Biochemist: What surface does this nanobody cover on its target, the DUF3303 domain-containing protein from a Candidatus Bathyarchaeota archaeon?

Target: MKWIAFWDMTPTDMDINLEKYKELLAAREKKDPRFPLKPLSDNYAFPGEYRGFILYGDETTDEQLMNIAYHFKDTMNWTFEPIVTAAKTIEAYMKMKK

Starting nanobody: QVKLQESGGGLVQPGESLTLSCAVSVRGSTVLETGWYRQAPGKQREMVASISSGGELKYLDSVKGRFTVSRDNTKNTVKLQMNSLKPEDTAIYYCNALTEYRRRYRAYWGQGTQVTVSS

Computed backbone of the complex, before any changes:
Amino acid sequence: MKWIAFWDMTPTDMDINLEKYKELLAAREKKDPRFPLKPLSDNYAFPGEYRGFILYGDETTDEQLMNIAYHFKDTMNWTFEPIVTAAKTIEAYMKMKK
Amino acid sequence: QVKLQESGGGLVQPGESLTLSCAVSVRGSTVLETGWYRQAPGKQREMVASISSGGELKYLDSVKGRFTVSRDNTKNTVKLQMNSLKPEDTAIYYCNALTEYRRRYRAYWGQGTQVTVSS
Repeated sequence: MKWIAFWDMTPTDMDINLEKYKELLAAREKKDPRFPLKPLSDNYAFPGEYRGFILYGDETTDEQLMNIAYHFKDTMNWTFEPIVTAAKTIEAYMKMKK
Repeated sequence: QVKLQESGGGLVQPGESLTLSCAVSVRGSTVLETGWYRQAPGKQREMVASISSGGELKYLDSVKGRFTVSRDNTKNTVKLQMNSLKPEDTAIYYCNALTEYRRRYRAYWGQGTQVTVSS
């Protein structure tokens, strides 16, 4: 199961969240198992907003996603949604047609 | 939704005690952690004490042994017992809750209660 991870924050929390993000990147470099080792995408931001998203691959666990949310708990909101390719949804639809 | 309301702040002398209380009202979400933060004028907000849904406790080093966080699930309250208060404990104290609903993680904050320890 792949994931889209949305984040959002207030503008006043930008500096503290940059420091928390550096900590997360450092933990990833050390292969800390509490966090996903490699995202499926870059971290994208919506222009003019203090929100964005990252994709995570199939190897990512629910506990790792929760640990991301805890790492940022007082300065950033997180929403994790499961995603599949549109091709996979079409395949499932075709199997259900009789 | 989540609502938090603090009470119990006030003006005290050094060495005295106060108990802060936070009424936690939650609908639909799971509360993962509750706790207390404080902010003194001109300083950053800092975590003072927290208690997880599993009962794990965390404390700011400068309050260990003096402050105790506890939770009463029957009354949906989180309390901070503050003993041996010092002028450096003067701050606005905020109740905080980390919640989860279908992998939506949100932090909620109370309005704050003033604690003043006179010199």

Structural biologist: It covers a helix bearing D62, M66, A69 and Y70, the loop through K73 and D74, and the strand from N77 to F80, with W3 nearby. The binder's CDR3 runs along that strand, pairing backbone to backbone. Numbering is sequential along each chain, without an antibody scheme. All structures and binding outcomes here are computational estimates, and none has been measured.

Biochemist: With the starting design as the template, what happens on combining R103→Y and A107→D in the binder's CDR3?

Structural biologist: R103 lies against the target's W3 and F80, pairs with the F80 backbone and forms a salt bridge to D62. A107 only grazes K73 and N77. The mutant ranks worse and has no reliable pose. Tyrosine cannot keep the salt bridge, but either mutation could be responsible.

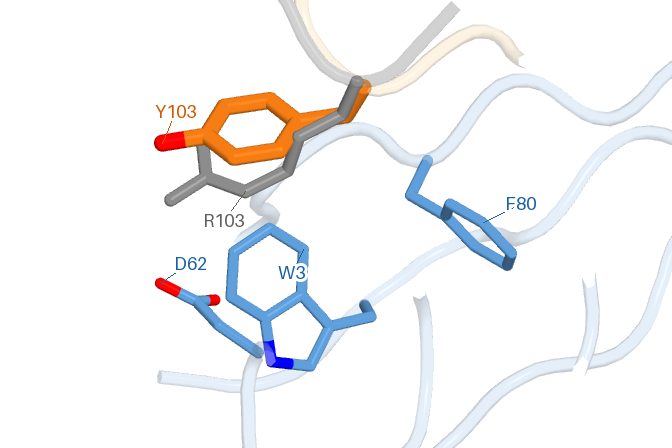
R103→Y is overlaid on the earlier pose near target W3, D62 and F80, with the old side chain gray, the new one orange and target residues blue. Only one of the repeated predictions is pictured each time, with dashes for its possible hydrogen bonds; some don't hold up in repeat predictions, and the text doesn't count them.

Biochemist: And R102→W, next door?

Structural biologist: R102 just brushes the target's F80. The modelled interface deteriorates, leaving the binder's placement uncertain. So faint a contact does little to explain it.

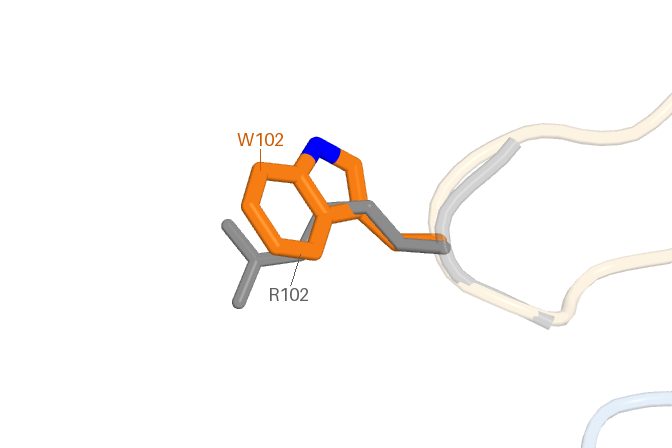
R102→W is shown with no target residue close enough to draw.

Biochemist: What about R104→G?

Structural biologist: R104 rests on the target's T79. This ranks worse, with no dependable pose. Glycine removes that packing and may loosen the stretch that pairs with the target strand.

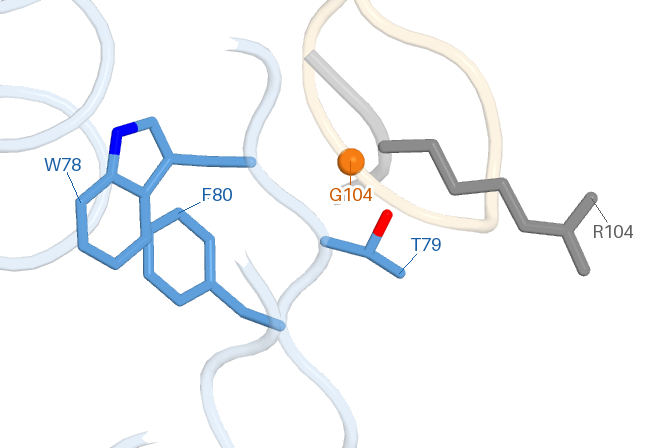
R104→G is overlaid on the earlier pose beside target W78, T79 and F80.

Biochemist: How does E100→Y fare, also in CDR3?

Structural biologist: E100 has no lasting contact with the target. The mutant ranks worse and finds no convincing placement, which the contacts leave unexplained.

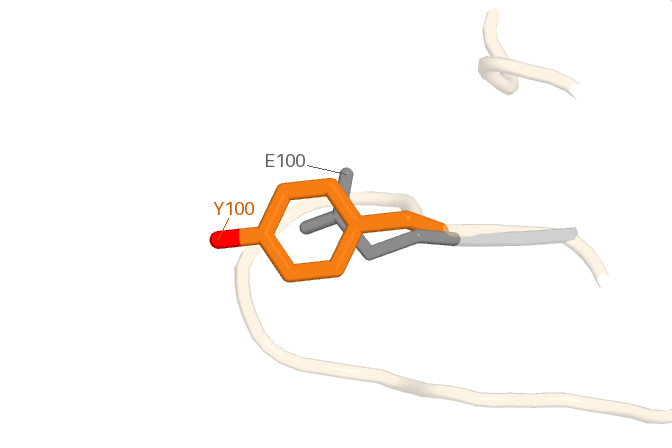
E100→Y is shown without any target residue in drawing range.

Biochemist: Take R103→H together with Y105→P.

Structural biologist: R103 has the contacts I described. Y105 sits against the target's M66, A69 and F80, and its backbone hydrogen-bonds to W78. The modelled interface deteriorates, and no pose is trustworthy. Proline lacks both an aromatic ring and a backbone NH, so it plausibly disrupts packing and pairing, though histidine may contribute.

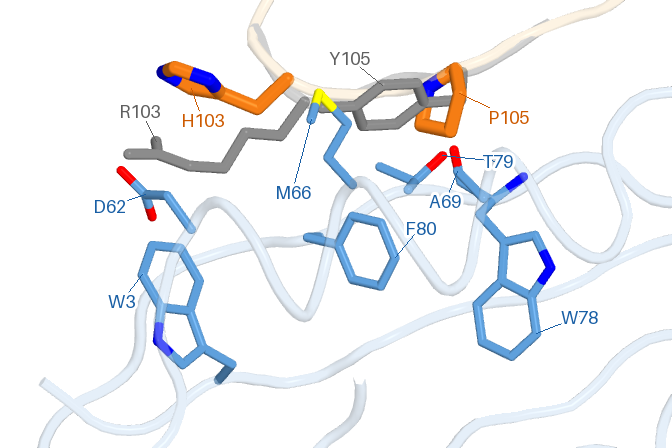
Y105→P and R103→H are overlaid on the earlier pose among target W3, D62, M66, A69, W78, T79 and F80.

Biochemist: What does L32→W do in CDR1?

Structural biologist: L32 leans on Y70 of the target helix. Tryptophan ranks worse, without a settled pose. It may be too bulky for that spot.

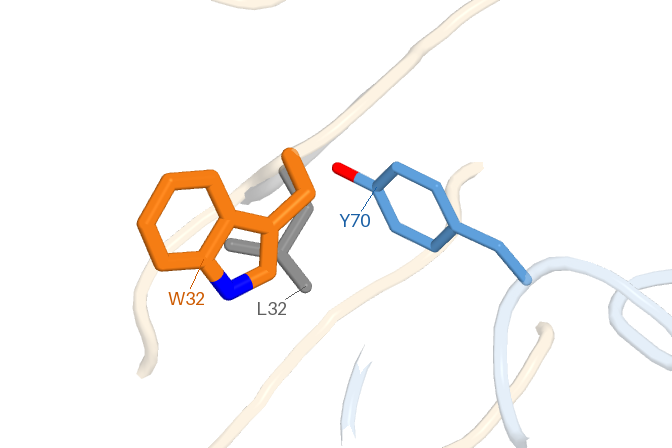
L32→W is shown beside target Y70.

Biochemist: And R103→M alone?

Structural biologist: This again replaces the arginine that touches the target's W3 and F80 and bridges to D62. The modelled interface improves, and the mutant becomes the template. M103 keeps W3, F80 and the backbone bond, and packs against D62 and L65. The salt bridge is evidently dispensable, and a flexible nonpolar chain seems to suit this largely hydrophobic patch.

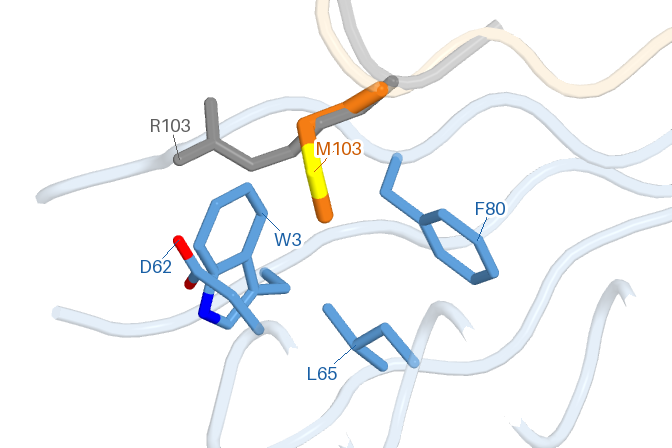
R103→M is shown with target W3, D62, L65 and F80.

Biochemist: On that template, what about L98→V with Y105→N?

Structural biologist: In CDR3, L98 contacts the target's Y70 and K73, while Y105 lies against M66, A69, W78 and F80. The pair ranks far worse, with no credible pose. Both mutations shrink side chains that cover the helix, so lost packing is a likely cause, though I cannot divide the blame.

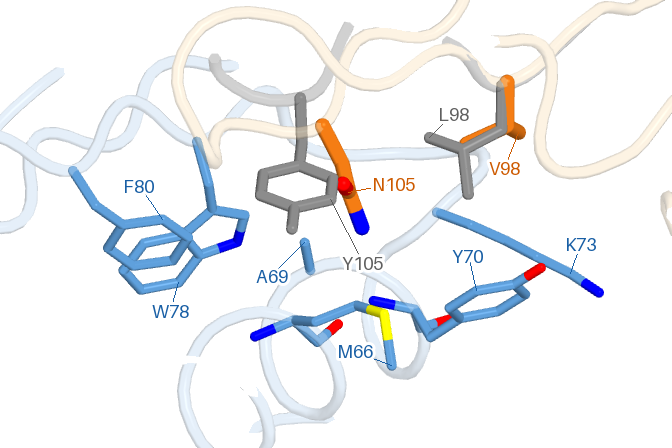
Y105→N and L98→V are overlaid on the earlier pose near target M66, A69, Y70, K73, W78 and F80.

Biochemist: What about L98→F by itself?

Structural biologist: It replaces the same leucine on the target's Y70 and K73. This ranks far better and is carried forward. F98 keeps both contacts and reaches A69, probably filling the space against the helix more fully. Elsewhere, the binder's E33 gains a hydrogen bond to Y70 and its Y37 gains one to D74, while A107 loses a backbone bond to N77.

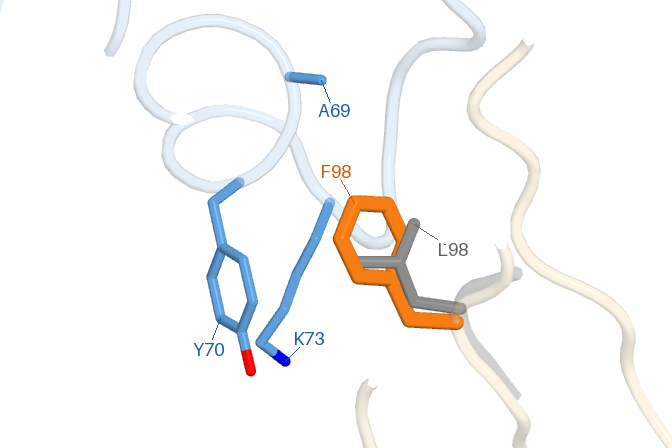
L98→F is shown against target A69, Y70 and K73.

Biochemist: How does N96→R compare with that template?

Structural biologist: N96, at the base of CDR3, hydrogen-bonds to the target's D74. The mutant ranks worse. R96 makes a salt bridge with D74, while the binder's E33 loses its bond to Y70. The longer side chain may fit awkwardly despite the complementary charge.

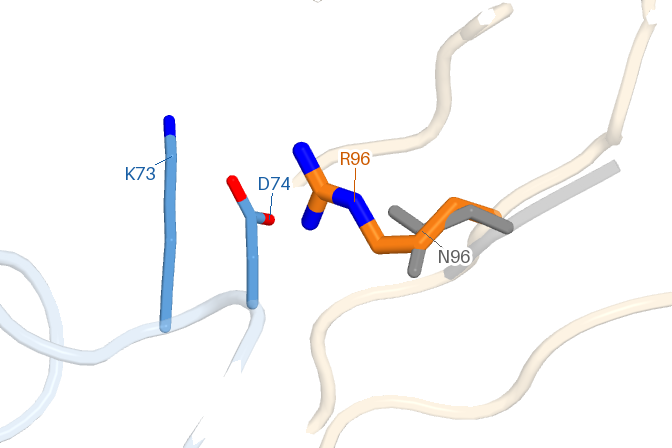
N96→R is shown near target K73 and D74.

Biochemist: And E33→Y in CDR1?

Structural biologist: E33 packs against the target's K73, forms a salt bridge with it and hydrogen-bonds to Y70. The modelled interface deteriorates sharply. The binder adopts a different pose, with Y33 bonded to D62 and touching E63 and M66. That suggests the charge pair with K73 helps position the nanobody.

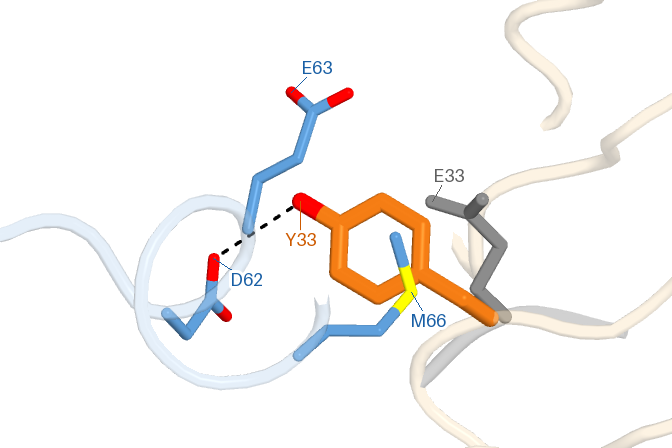
E33→Y is shown with the old binder overlaid on the new pose, beside target D62, E63 and M66.

Biochemist: What happens with N96→V and R106→H?

Structural biologist: N96 bonds to the target's D74. R106, in CDR3, lies on N77 and hydrogen-bonds to T79 and the W78 backbone. The mutant ranks far worse and cannot be placed reliably. Valine's side chain cannot hydrogen-bond and histidine lacks arginine's reach, so either could matter.

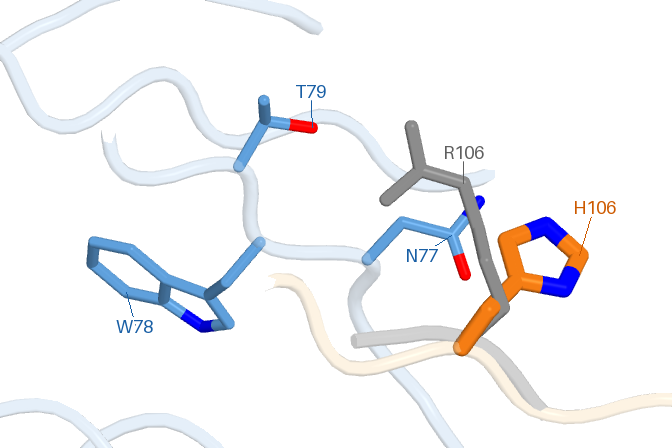
R106→H is overlaid on the earlier pose along target N77, W78 and T79.

Biochemist: And E33→V with R106→Y?

Structural biologist: E33 holds the target's Y70 and K73, and R106 holds N77 through T79. Here the modelled interface deteriorates greatly, and no clear pose emerges. Polar anchors on both sides of the site are replaced at once, which may explain it, but their effects cannot be separated.

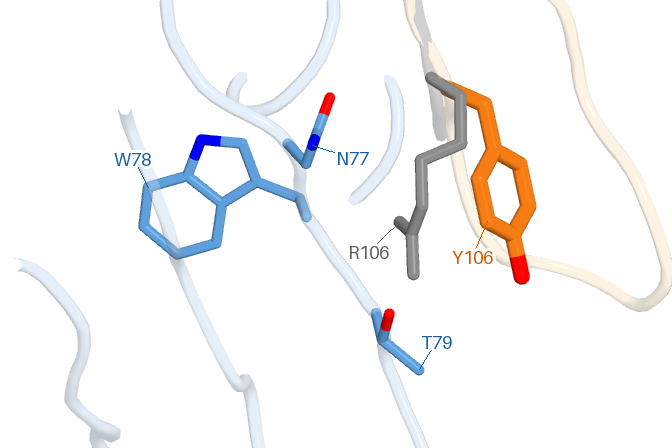
R106→Y is overlaid on the earlier pose next to target N77, W78 and T79.

Biochemist: What of T34→V in CDR1 with A107→N?

Structural biologist: T34 makes no consistent target contact, and A107 only skims K73, D74 and N77. This mutant ranks better, so both mutations enter the template. V34 still has no steady contact. N107 packs against D74, hydrogen-bonds to the backbones of D74 and M76, and bonds to N77 through both side chain and backbone. The binder's E33 loses its bond to Y70. The asparagine network is the likelier source of the gain, although neither mutation appears alone.

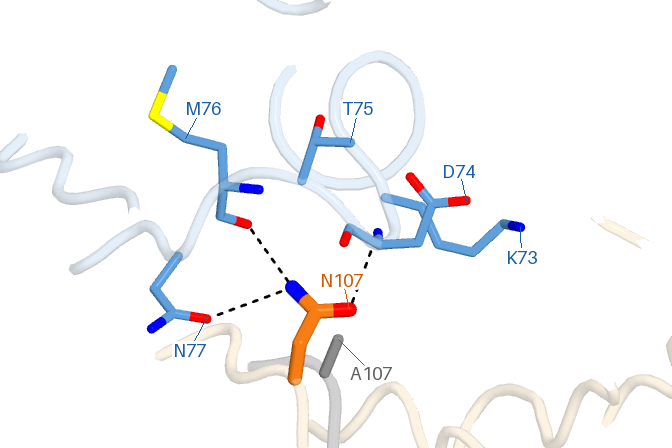
A107→N is shown with target K73, D74, T75, M76 and N77.

Biochemist: What does E56→T do in CDR2?

Structural biologist: E56 has no persistent contact with the target. The ranking is essentially unchanged, and the template keeps E56. Threonine makes no steady contact either, consistent with a position outside the interface.

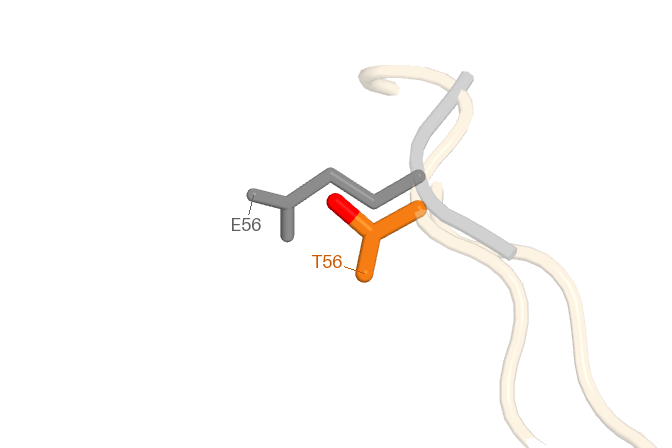
E56→T is shown with no target residue near enough to include.

Biochemist: How about L32→P with N107→F?

Structural biologist: L32 touches the target's Y70, and N107 bonds to D74, M76 and N77. Together they rank far worse. P32 no longer holds Y70. F107 packs along D74 to N77 but retains only the backbone bond to N77. The binder's W109 gains a bond to the D74 backbone, while its E33 stops packing on K73. Lost helix contact and lost loop hydrogen bonds could both contribute.

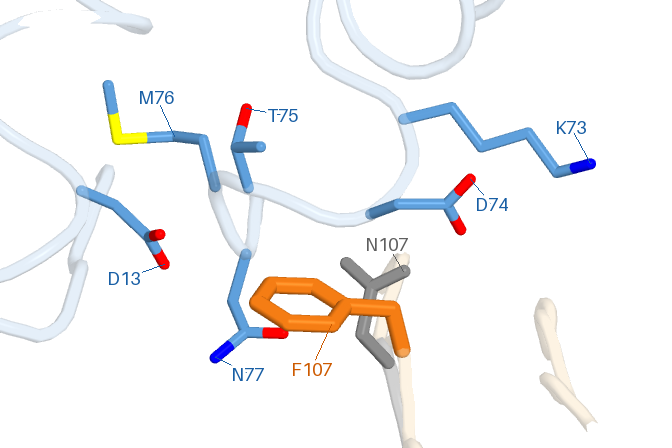
N107→F is shown among target D13, K73, D74, T75, M76 and N77.

Biochemist: And M103→I?

Structural biologist: M103 contacts the target's W3, D62, L65 and F80. The modelled interface deteriorates markedly. I103 keeps W3, F80 and the backbone bond but loses D62 and L65. Hydrophobicity alone seems insufficient: the shorter, branched side chain misses the helix, which both methionine and arginine reach.

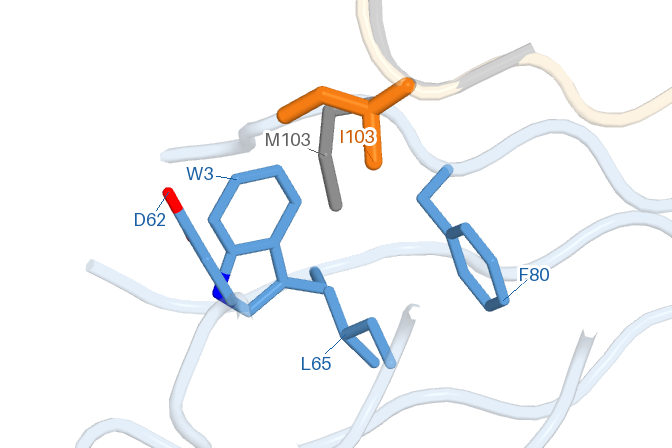
M103→I is shown with target W3, D62, L65 and F80.

Biochemist: Which design ranks best overall?

Structural biologist: The template carrying T34→V, L98→F, R103→M and A107→N. It ranks far better than the start, though its predicted interface is only moderately confident.

Final nanobody: QVKLQESGGGLVQPGESLTLSCAVSVRGSTVLEVGWYRQAPGKQREMVASISSGGELKYLDSVKGRFTVSRDNTKNTVKLQMNSLKPEDTAIYYCNAFTEYRMRYRNYWGQGTQVTVSS

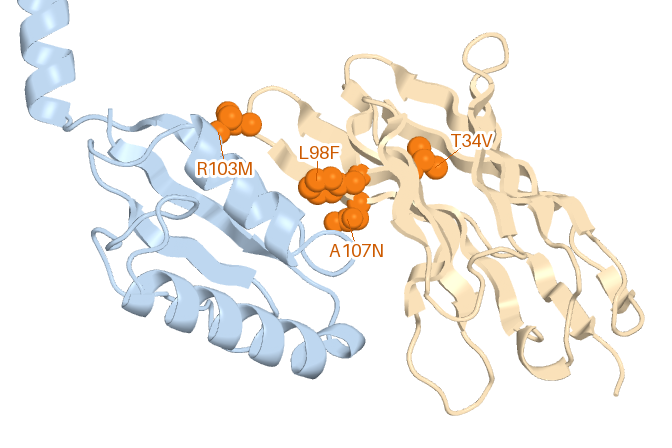
The final complex is shown with the target pale blue, the binder pale orange and side chains that differ from the start as orange spheres.

Biochemist: So what does this target want from a binder?

Structural biologist: The predictions favor a CDR3 that pairs with the target strand at W78 and F80 while covering the neighboring helix. On the binder, that means a long, unbranched, nonpolar M103 reaching W3, L65 and F80, an aromatic F98 against A69, Y70 and K73, and R104 on T79. L32 suits the target's Y70, and acidic E33 complements K73.

With less certainty, since they change only in paired mutations, the predictions favor Y105 over the target's M66 and A69, R106 bonding along the strand, and a small polar N107 at the loop. The binder's framework completes the site, with Y37 and W109 on the target's D74 and R45 bridging to D13.

They disfavor glycine or proline in the paired stretch, isoleucine at binder position 103, and bulkier replacements at 32, 33 and 96. Positions 100 and 102 also deserve caution despite making little or no contact. Here, shape and reach appear to count for more than the number of salt bridges.